# Changing a minibinder against dihydrofolate reductase

The target is dihydrofolate reductase.

Target sequence: MPSNTGITATGAIPIRAAIVAMSANRVIGQAGGLPWHYPEDLKRFKRLTLDTTIIMGRRTWESIGSKALPGRQNKVITRTILNHVPCFSSVQAALDSCSGDIWFIGGAQLYIEALKYCNFVDVTWVPDQVEGENLVYFPELDRSLWDAGPRLAFATDPRLACQRFTRR

Starting binder sequence: NIIKKIIKAFAKALNSSNKKLFEEFYRGYYSILFQIYVGLGDEPSEEDKKLLKQLEKLFEKFKEAFKKKQ

Predicted complex (target, then binder):
């Protein structure tokens, strides 16, 4: 049975948000992977995204194993056809197919194109300092357009903090 | 138990002088853990929690070994 993928039970405006874990200098990946691993962030990601739609670019689809994450609708922005996942040639096309809450989950090019559609950005700050080649970054958030919310340490792993940036 | 199989594979790769196998496991680690932690499933059993802690410790050894090879 599909989860609650339609309009929310109350008719409230659905979430349109980006969710991302990054270093202080905005690194979100390196060489096709991540140089860190924080289970408490992954558990939070699951809690936030269950029963929603997640939208991602092709490289992010590959990085999560080219396999749909269950319990949520998976949609991929790509101009190629991928097996067993709905594909769209643009963010707008993917959004037109959606109802209910939506999370953009990466990668960098998707975030660049999707931020204009987002009400907020949910950031997990990781303590790692990532150096070397092939770094991938989250786009800078224009502070004239985005209000920083409180930075809250994870109770379960104080190395991590979450912070939401809300569009003005 | 799939987590036990993953741990065994990582332990063998960590002790191997096979650089290609080591790099494959380092780059693939995120997708494996993402599917374990983010995939649909009930709360982990106590056995699974213990195994996941073992896997985390093993990955930390992979990170240190990878740093030394750069």
């Amino acid at each position: 049975m599909p989860s609650n993928t339609g309009i929310t039970a109350t008719g409230a405006i659905p979430i349109r948000a980006a969710i991302v874990a990054m270093s202080a200098n905005r690194v979100i990946g390196q060489a096709g992977g991540l140089p860190w691993h924080y289970p408490e962030d992954l558990k939070r990601f699951k809690r936030l995204t269950l029963d929603t739609t997640i939208i991602m670019g092709r490289r992010t689809w590959e990085s999560i194993g080219s396999k749909a994450l269950p319990g949520r609708q998976n949609k991929v922005i790509t101009r190629t056809i991928l097996n067993h996942v709905p594909c769209f040639s643009s963010v707008q096309a993917a959004l037109d197919s959606c109802s209910g809450d939506i999370w953009f989950i990466g990668g960098a090019q998707l975030y660049i194109e999707a931020l204009k559609y987002c009400n907020f950005v949910d950031v997990t700050w990781v303590p790692d300092q990532v150096e070397g080649e092939n770094l991938v970054y989250f786009p800078e958030l224009d502070r004239s357009l985005w209000d920083a919310g409180p930075r809250l340490a994870f109770a379960t792993d104080p190395r991590l903090a979450c912070q939401r940036f809300t569009r003005r | 138990n799939i987590i036990k199989k993953i741990i065994k594979a990582f332990a063998k790769a960590l002790n191997s002088s096979n650089k290609k196998l080591f790099e494959e496991f380092y780059r693939g680690y995120y997708s494996i853990l993402f599917q374990i932690y983010v995939g649909l499933g009930d709360e982990p059993s106590e056995e699974d929690k213990k195994l996941l802690k073992q896997l985390e410790k093993l990955f930390e050894k992979f990170k240190e070994a990878f740093k030394k090879k750069q």

Every structure here is a computed model of the complex, and every outcome is a prediction rather than a measurement.

## Round 1

The starting binder is the first template, and it takes two changes: F to D at position 34 and E to K at position 56. Binder F34, on helix 2, rests against target L42, F45, I64 and L69, while binder E56, on helix 3, touches target H37.

Predicted binding is greatly reduced, and the template stays. The variant has no reliable placement on the target. A charged aspartate is probably a poor substitute for a ring in such a hydrophobic patch, though the charge reversal at position 56 may contribute.

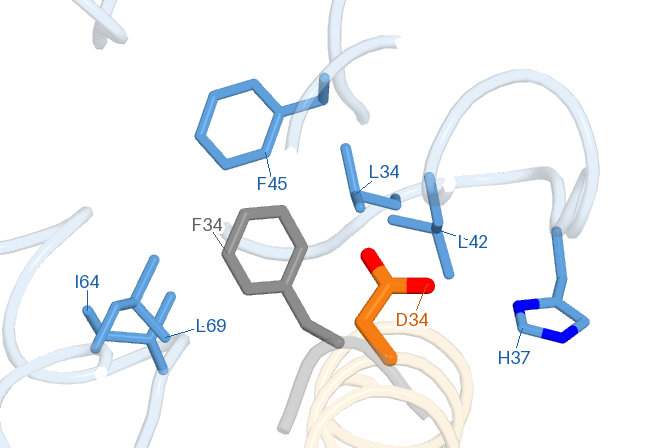
F to D at position 34, with the old side chain gray, the new one orange, and target residues including L42, F45, I64 and L69 blue. In every panel, a dashed line is a polar contact in that particular model; the text counts only contacts that most of the models share.

## Round 2

Both changes are on helix 2: R to K at position 27 and Y to R at position 37. Binder R27 only grazes target A31, whereas Y37 lies against target P39, L42 and K43.

This is expected to be a much weaker binder and is dropped. No dependable complex emerges. The tyrosine change is the likelier cause, since it trades a packing ring for a positive charge near target K43, but the pairing leaves that unproven.

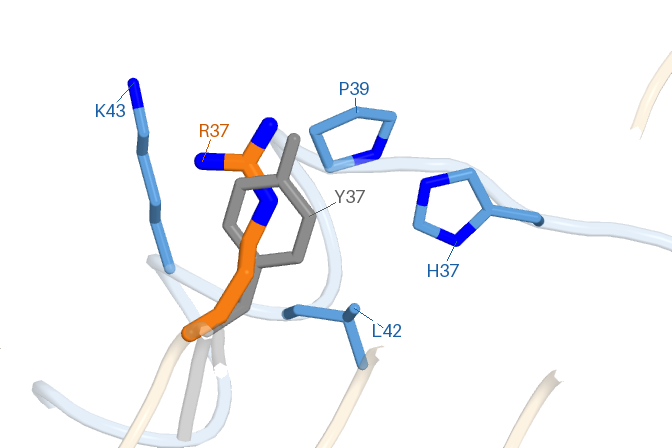
Y to R at position 37, beside target H37, P39, L42 and K43.

## Round 3

Next come L to F at position 33, on helix 2, and E to A at position 56. Both old residues contact target H37.

Predicted binding is essentially unchanged, so the template stays. Binder F33 still packs against the histidine, A56 hardly reaches it, and binder F59 picks up target P35. Either both positions have some latitude, or the larger ring makes up for the shortened side chain.

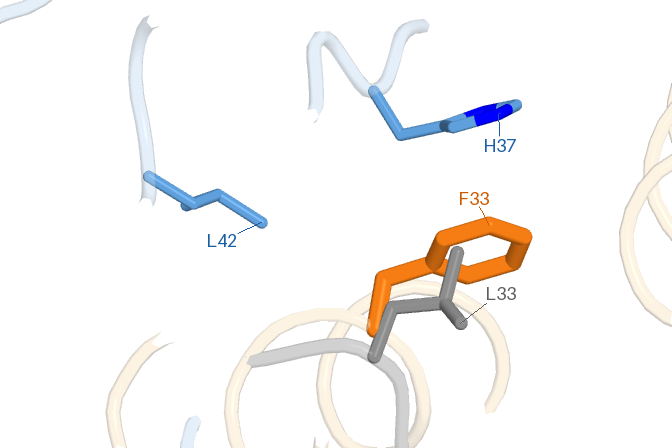
L to F at position 33, beside target H37 and L42.

## Round 4

The only change is F to Q at position 34, replacing the ring that sits among target L42, F45, I64 and L69.

The modelled interface deteriorates sharply, and the change is discarded. The binder again lacks a convincing docked position. Glutamine is uncharged, so aspartate's charge is unlikely to be the whole story in round 1. Both results suggest that this patch needs a hydrophobic partner.

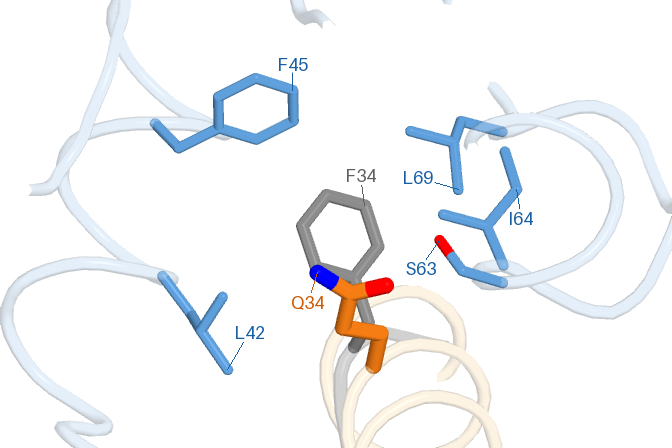
F to Q at position 34, among target L42, F45, S63, I64 and L69.

## Round 5

This round combines G to D at position 39 with K to I at position 63. Binder G39 ends helix 2 and hydrogen-bonds through its backbone to target K46. Binder K63, on helix 3, just brushes target P35.

The pair is predicted to be harmless, but is not adopted. Binder I63 packs against target P35, W36 and H37. Binder Y26 gains contact with target G33, and binder Y26 and Y29 bond to the backbone of target Q30 and L34, respectively. Meanwhile, binder D39 has no lasting contact, and V38 loses its packing against target L42, F45 and K46. Gains in one region plausibly cancel losses in the other.

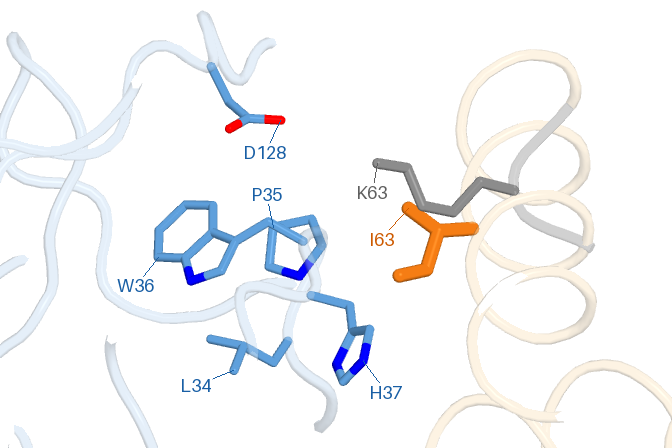
K to I at position 63, near target P35, W36 and H37.

## Round 6

Helix 2 takes Y to W at position 29 and V to L at position 38. Binder Y29 touches target H37. Binder V38 nestles among target L42, F45, K46 and L69, its backbone hydrogen-bonded to target R72.

Predicted binding is reduced, and neither change is kept. The variant's placement is too uncertain to read contacts from. Both replacements are larger, so crowding is a reasonable guess, though either could be responsible.

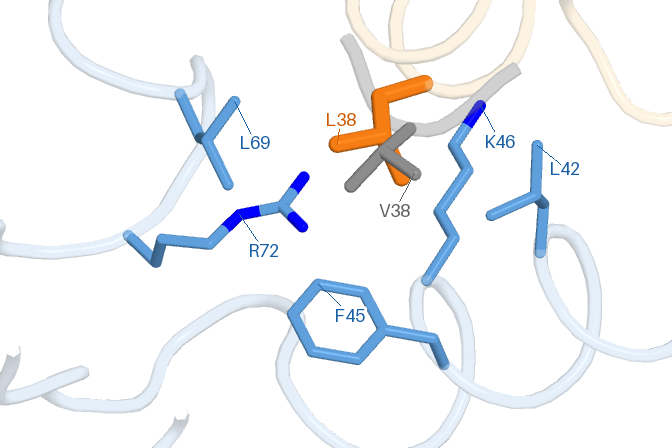
V to L at position 38, among target L42, F45, K46, L69 and R72.

## Round 7

The single change is G to W at position 39, where the glycine backbone bonds to target K46.

It is predicted to be very harmful, and the template stays. No trustworthy binding arrangement is found. Since aspartate is tolerated here in round 5, albeit alongside another change, tryptophan's bulk seems a better explanation than a strict need for glycine.

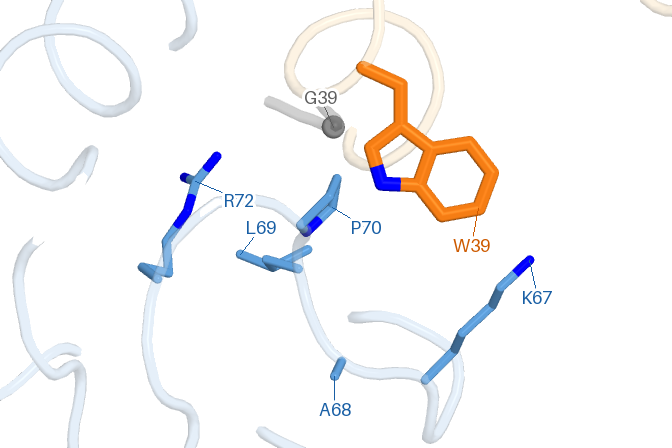
G to W at position 39, near target K67, A68, L69, P70 and R72.

## Round 8

The changes are R to Y at position 27 and Q to D at position 35, both on helix 2. Binder R27 skims target A31, and Q35 hydrogen-bonds to the backbone of target I64.

The variant is expected to be a far weaker binder and is set aside. It does not settle into a reliable pose. Aspartate is shorter than glutamine and cannot donate a side-chain hydrogen bond, which could break the link to the target backbone. An effect of the new tyrosine cannot be excluded.

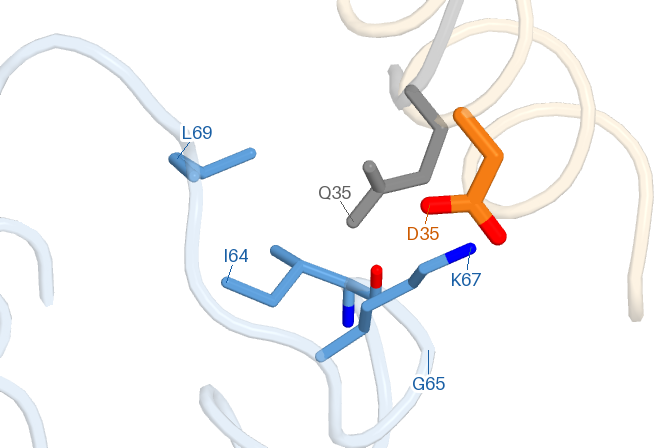
Q to D at position 35, with the variant laid onto the template's pose near target I64, G65, K67 and L69.

## Round 9

Here L to G at position 40 accompanies K to L at position 63. Binder L40, in the loop after helix 2, leans on target P70, while K63 has only marginal contact with target P35.

The modelled interface improves, and this becomes the template. The backbone of binder G40 takes over from G39 in bonding to target K46, and binder L63 packs against target P35 and W36. Binder Y26 gains a bond to the backbone of target Q30 and contact with target G33. A nonpolar residue at position 63 probably suits the proline and tryptophan, and glycine may let the loop adjust, but their shares cannot be separated.

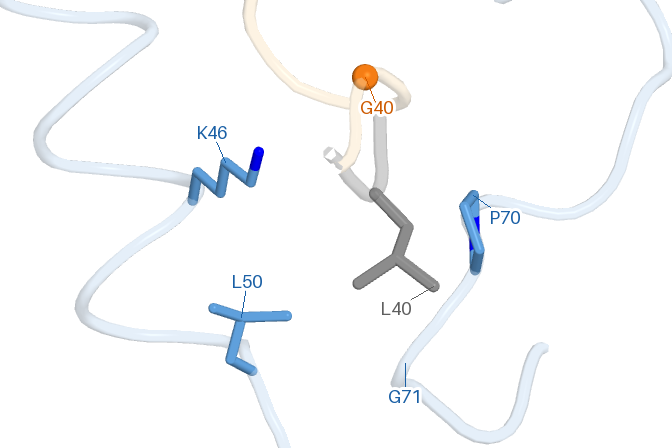
L to G at position 40, near target K46, L50, P70 and G71.

## Round 10

The new template takes Y to I at position 26 and E to I at position 56. Binder Y26, on helix 2, bonds to the backbone of target Q30 and lies along target A31, G33 and L34. Binder E56 now touches target H37 and P39.

Predicted binding is strongly reduced, so both changes are dropped. Binder I26 scarcely reaches target G33 and L34, and I56 retains only target H37. A short, branched side chain probably covers this target loop less well than a ring, though losing the acid at position 56 may also matter.

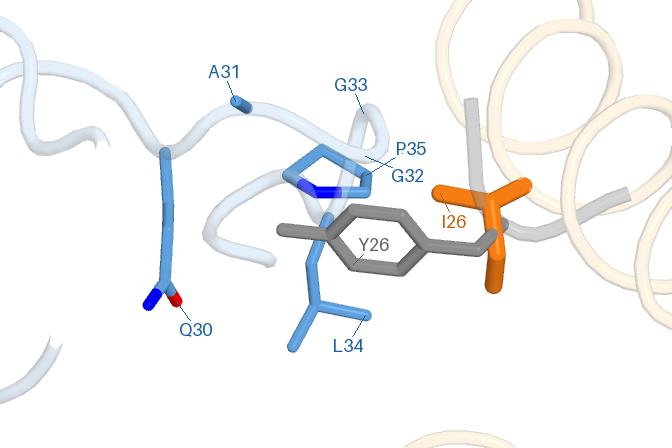
Y to I at position 26, along the target loop from Q30 to P35.

## Round 11

This round pairs Y to F at position 26 with S to A at position 31. Binder Y26 has the loop contacts just described. Binder S31, also on helix 2, touches target I64 and shares a backbone-to-backbone hydrogen bond with target S63.

Predicted binding is about unchanged, and the template stays. Binder A31 preserves serine's contacts, which apparently need no hydroxyl. Binder F26 meets the loop only lightly, but binder F59 gains target W36 and binder Q70 bonds to target Q30, perhaps compensating.

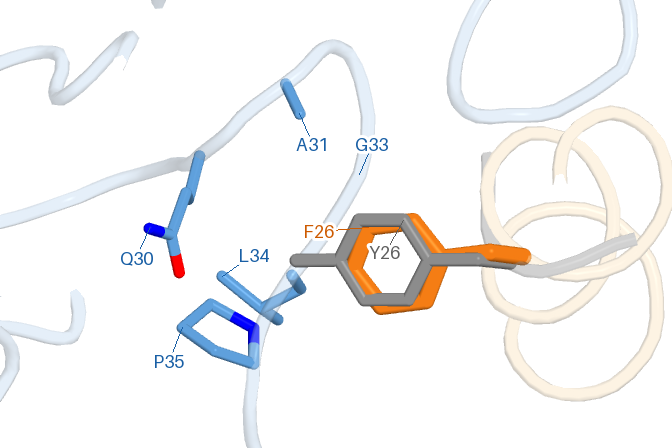
Y to F at position 26, beside target Q30, A31, G33, L34 and P35.

## Round 12

The changes are Y to R at position 30 and K to I at position 67. Binder Y30, on helix 2, spans target L34 and S63. Binder K67, on helix 3, has no persistent contact.

The modelled interface deteriorates, and the pair is discarded. Binder R30 keeps only target S63, and I67 grazes target Q30. Binder Y26 moves its hydrogen bond from target Q30 to L34 and loses target A31, while binder R27 loses target G32. Removing the ring at position 30 may unsettle the packing along this loop, though that change is not tested alone.

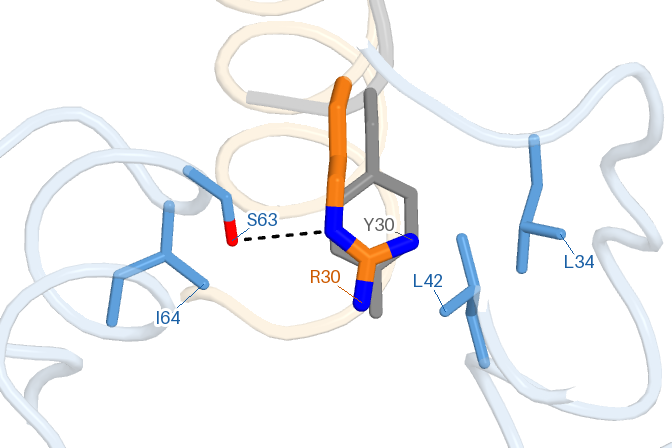
Y to R at position 30, near target L34, L42, S63 and I64.

## Round 13

The lone change is E to D at position 56, shortening the acidic side chain that rests against target H37 and P39.

It is predicted to be helpful and enters the template. Binder D56 still packs against target H37 and now hydrogen-bonds to it. Because the charge is the same, the gain probably comes from geometry, with the shorter chain holding its carboxylate at a better distance from the histidine.

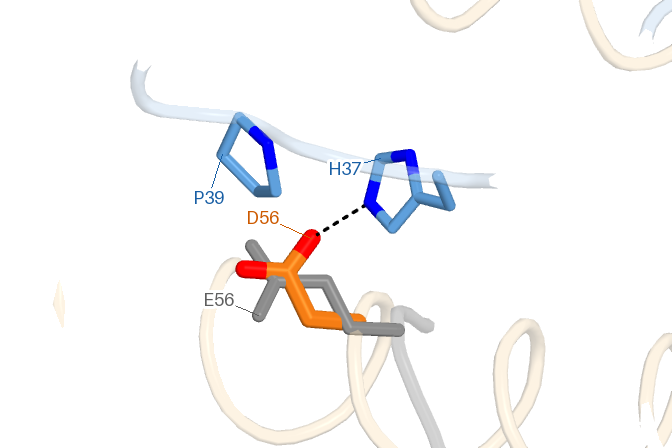
E to D at position 56, beside target H37 and P39.

## Round 14

Next is R to I at position 27, by itself. In this template, the arginine lies against target G32.

The change is predicted to be harmless, though it is not carried forward. Binder I27 only brushes target A31 and G32, and binder Y29 gains contact with target L34. The arginine's charge and reach seem to contribute little.

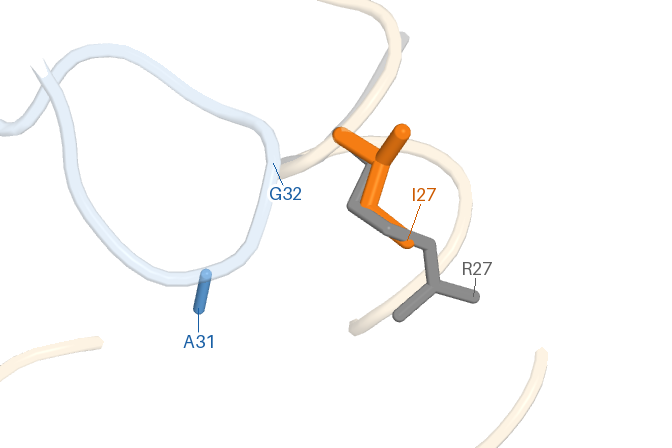
R to I at position 27, beside target A31 and G32.

## Round 15

Helix 3 takes F to A at position 59 and L to V at position 63. Binder F59 touches target H37, and L63 now covers target P35, W36 and H37.

This is expected to be a stronger binder and becomes the template. Binder A59 still touches target H37, and V63 keeps target P35 and W36. Binder D56 gains target P39, while binder K67 packs against target P35 and bonds to its backbone. The smaller side chains may together let helix 3 sit closer to the target.

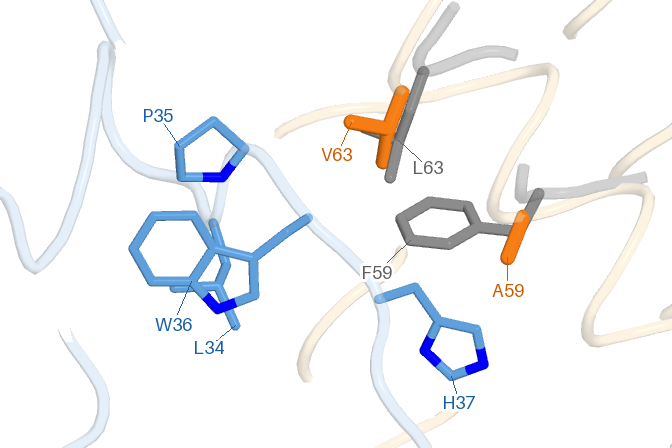
L to V at position 63 and F to A at position 59, beside target L34, P35, W36 and H37.

## Round 16

The changes are A to I at position 9 and K to R at position 67. Binder A9, on helix 1, has no stable target contact. Binder K67 packs against target P35, bonds to its backbone and forms a salt bridge with target D128.

Predicted binding is improved, and both changes join the template. Binder R67 retains lysine's interactions, adding packing against target D128 and a hydrogen bond to the backbone of target Q129. Arginine's broad guanidinium group can serve several partners at once, which is the likely explanation. Binder I9 stays out of contact, but an indirect contribution remains possible.

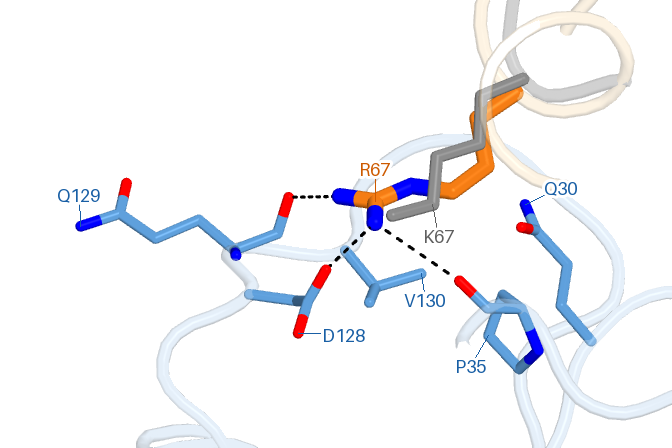
K to R at position 67, near target Q30, P35, D128, Q129 and V130.

## Round 17

Here S to I at position 16 comes with Y to F at position 26. Binder S16 is a loop residue with no regular target contact. Binder Y26 bonds to the backbone of target Q30 and L34 and packs along target A31, G33 and L34.

Predicted binding is effectively unchanged, so the template stays. Binder I16 remains off the interface, while F26 keeps target G33 and L34 without the hydrogen bonds. Binder Y29 and S31 also lose their bonds to the target backbone. In exchange, binder R27 bonds to the backbone of target A31, and binder F66 meets target Q30 and P35. Together with rounds 10 and 11, this suggests that the ring at position 26 matters more than its hydroxyl.

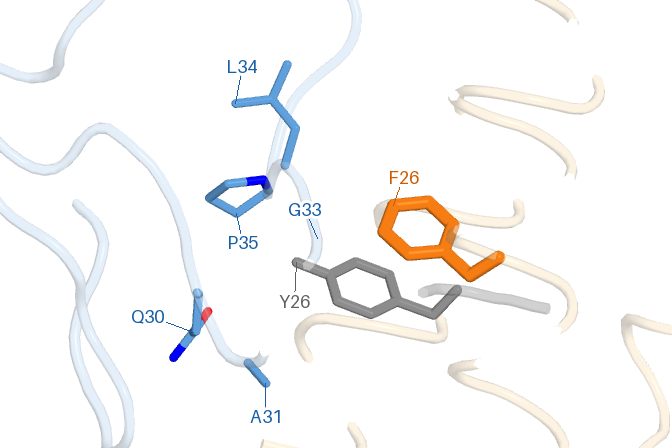
Y to F at position 26, alongside target Q30, A31, G33, L34 and P35.

## Round 18

This round combines R to I at position 27 with G to P at position 41. Binder R27 rests on target G32, and G41, in the loop after helix 2, lightly touches target K46.

The modelled interface deteriorates badly, and the template stays. Binder I27 grazes target G32, E62 and S63, and P41 grazes target K46. Binder Y26 loses target A31 and its bond to the backbone of target L34. Binder Y29 gains packing and a hydrogen bond with target H37, and binder D42 forms a salt bridge with target K46, but these do not make up the difference. Since the change at position 27 is harmless on an earlier template, proline is the main suspect, perhaps because it restricts the loop's backbone.

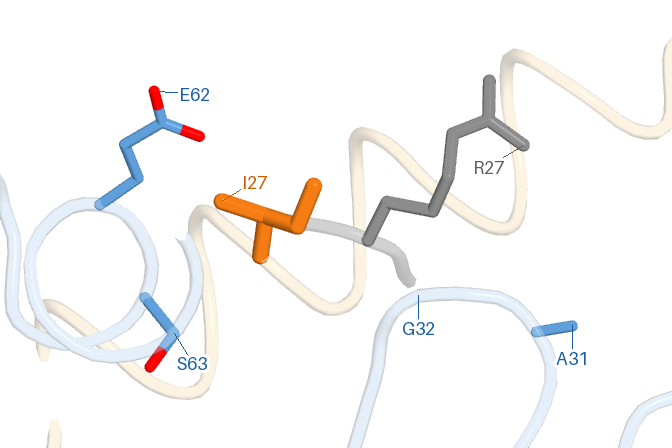
R to I at position 27, near target A31, G32, E62 and S63.

## The final design

The best design is the template from round 16, which is expected to be a much stronger binder than the start. It carries A to I at position 9, L to G at position 40, E to D at position 56, F to A at position 59, K to V at position 63 and K to R at position 67.

Final sequence: NIIKKIIKIFAKALNSSNKKLFEEFYRGYYSILFQIYVGGGDEPSEEDKKLLKQLDKLAEKFVEAFRKKQ

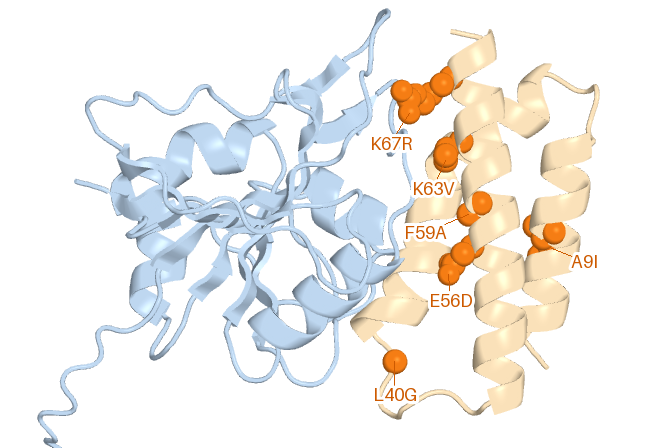
The whole final complex, with the target pale blue, the binder pale orange and side chains that differ from the start as orange spheres.

## What this target wants from a binder

The predictions favor a hydrophobic face on helix 2, with binder F34 and V38 against the patch around target L42, F45 and L69, and binder Y37 beside them. The evidence is most direct for F34. They also favor aromatic rings at binder positions 26 and 30 near target L34, with either tyrosine or phenylalanine accepted at 26. Binder Y29 and Q35 supply hydrogen bonds to the target backbone.

On helix 3, the models prefer aspartate at position 56 for target H37 and the compact nonpolar pair A59 and V63 along target P35 to H37. Arginine at 67 appears to suit target P35, D128 and Q129. The best design also has glycines at binder positions 39 to 41, near target K46.

The predictions argue against polar replacements at binder position 34 and great bulk at 39. Less certainly, because the changes come in pairs, they disfavor isoleucine at 26, arginine at 30 or 37, aspartate at 35, proline at 41, and enlarging 29 and 38 together.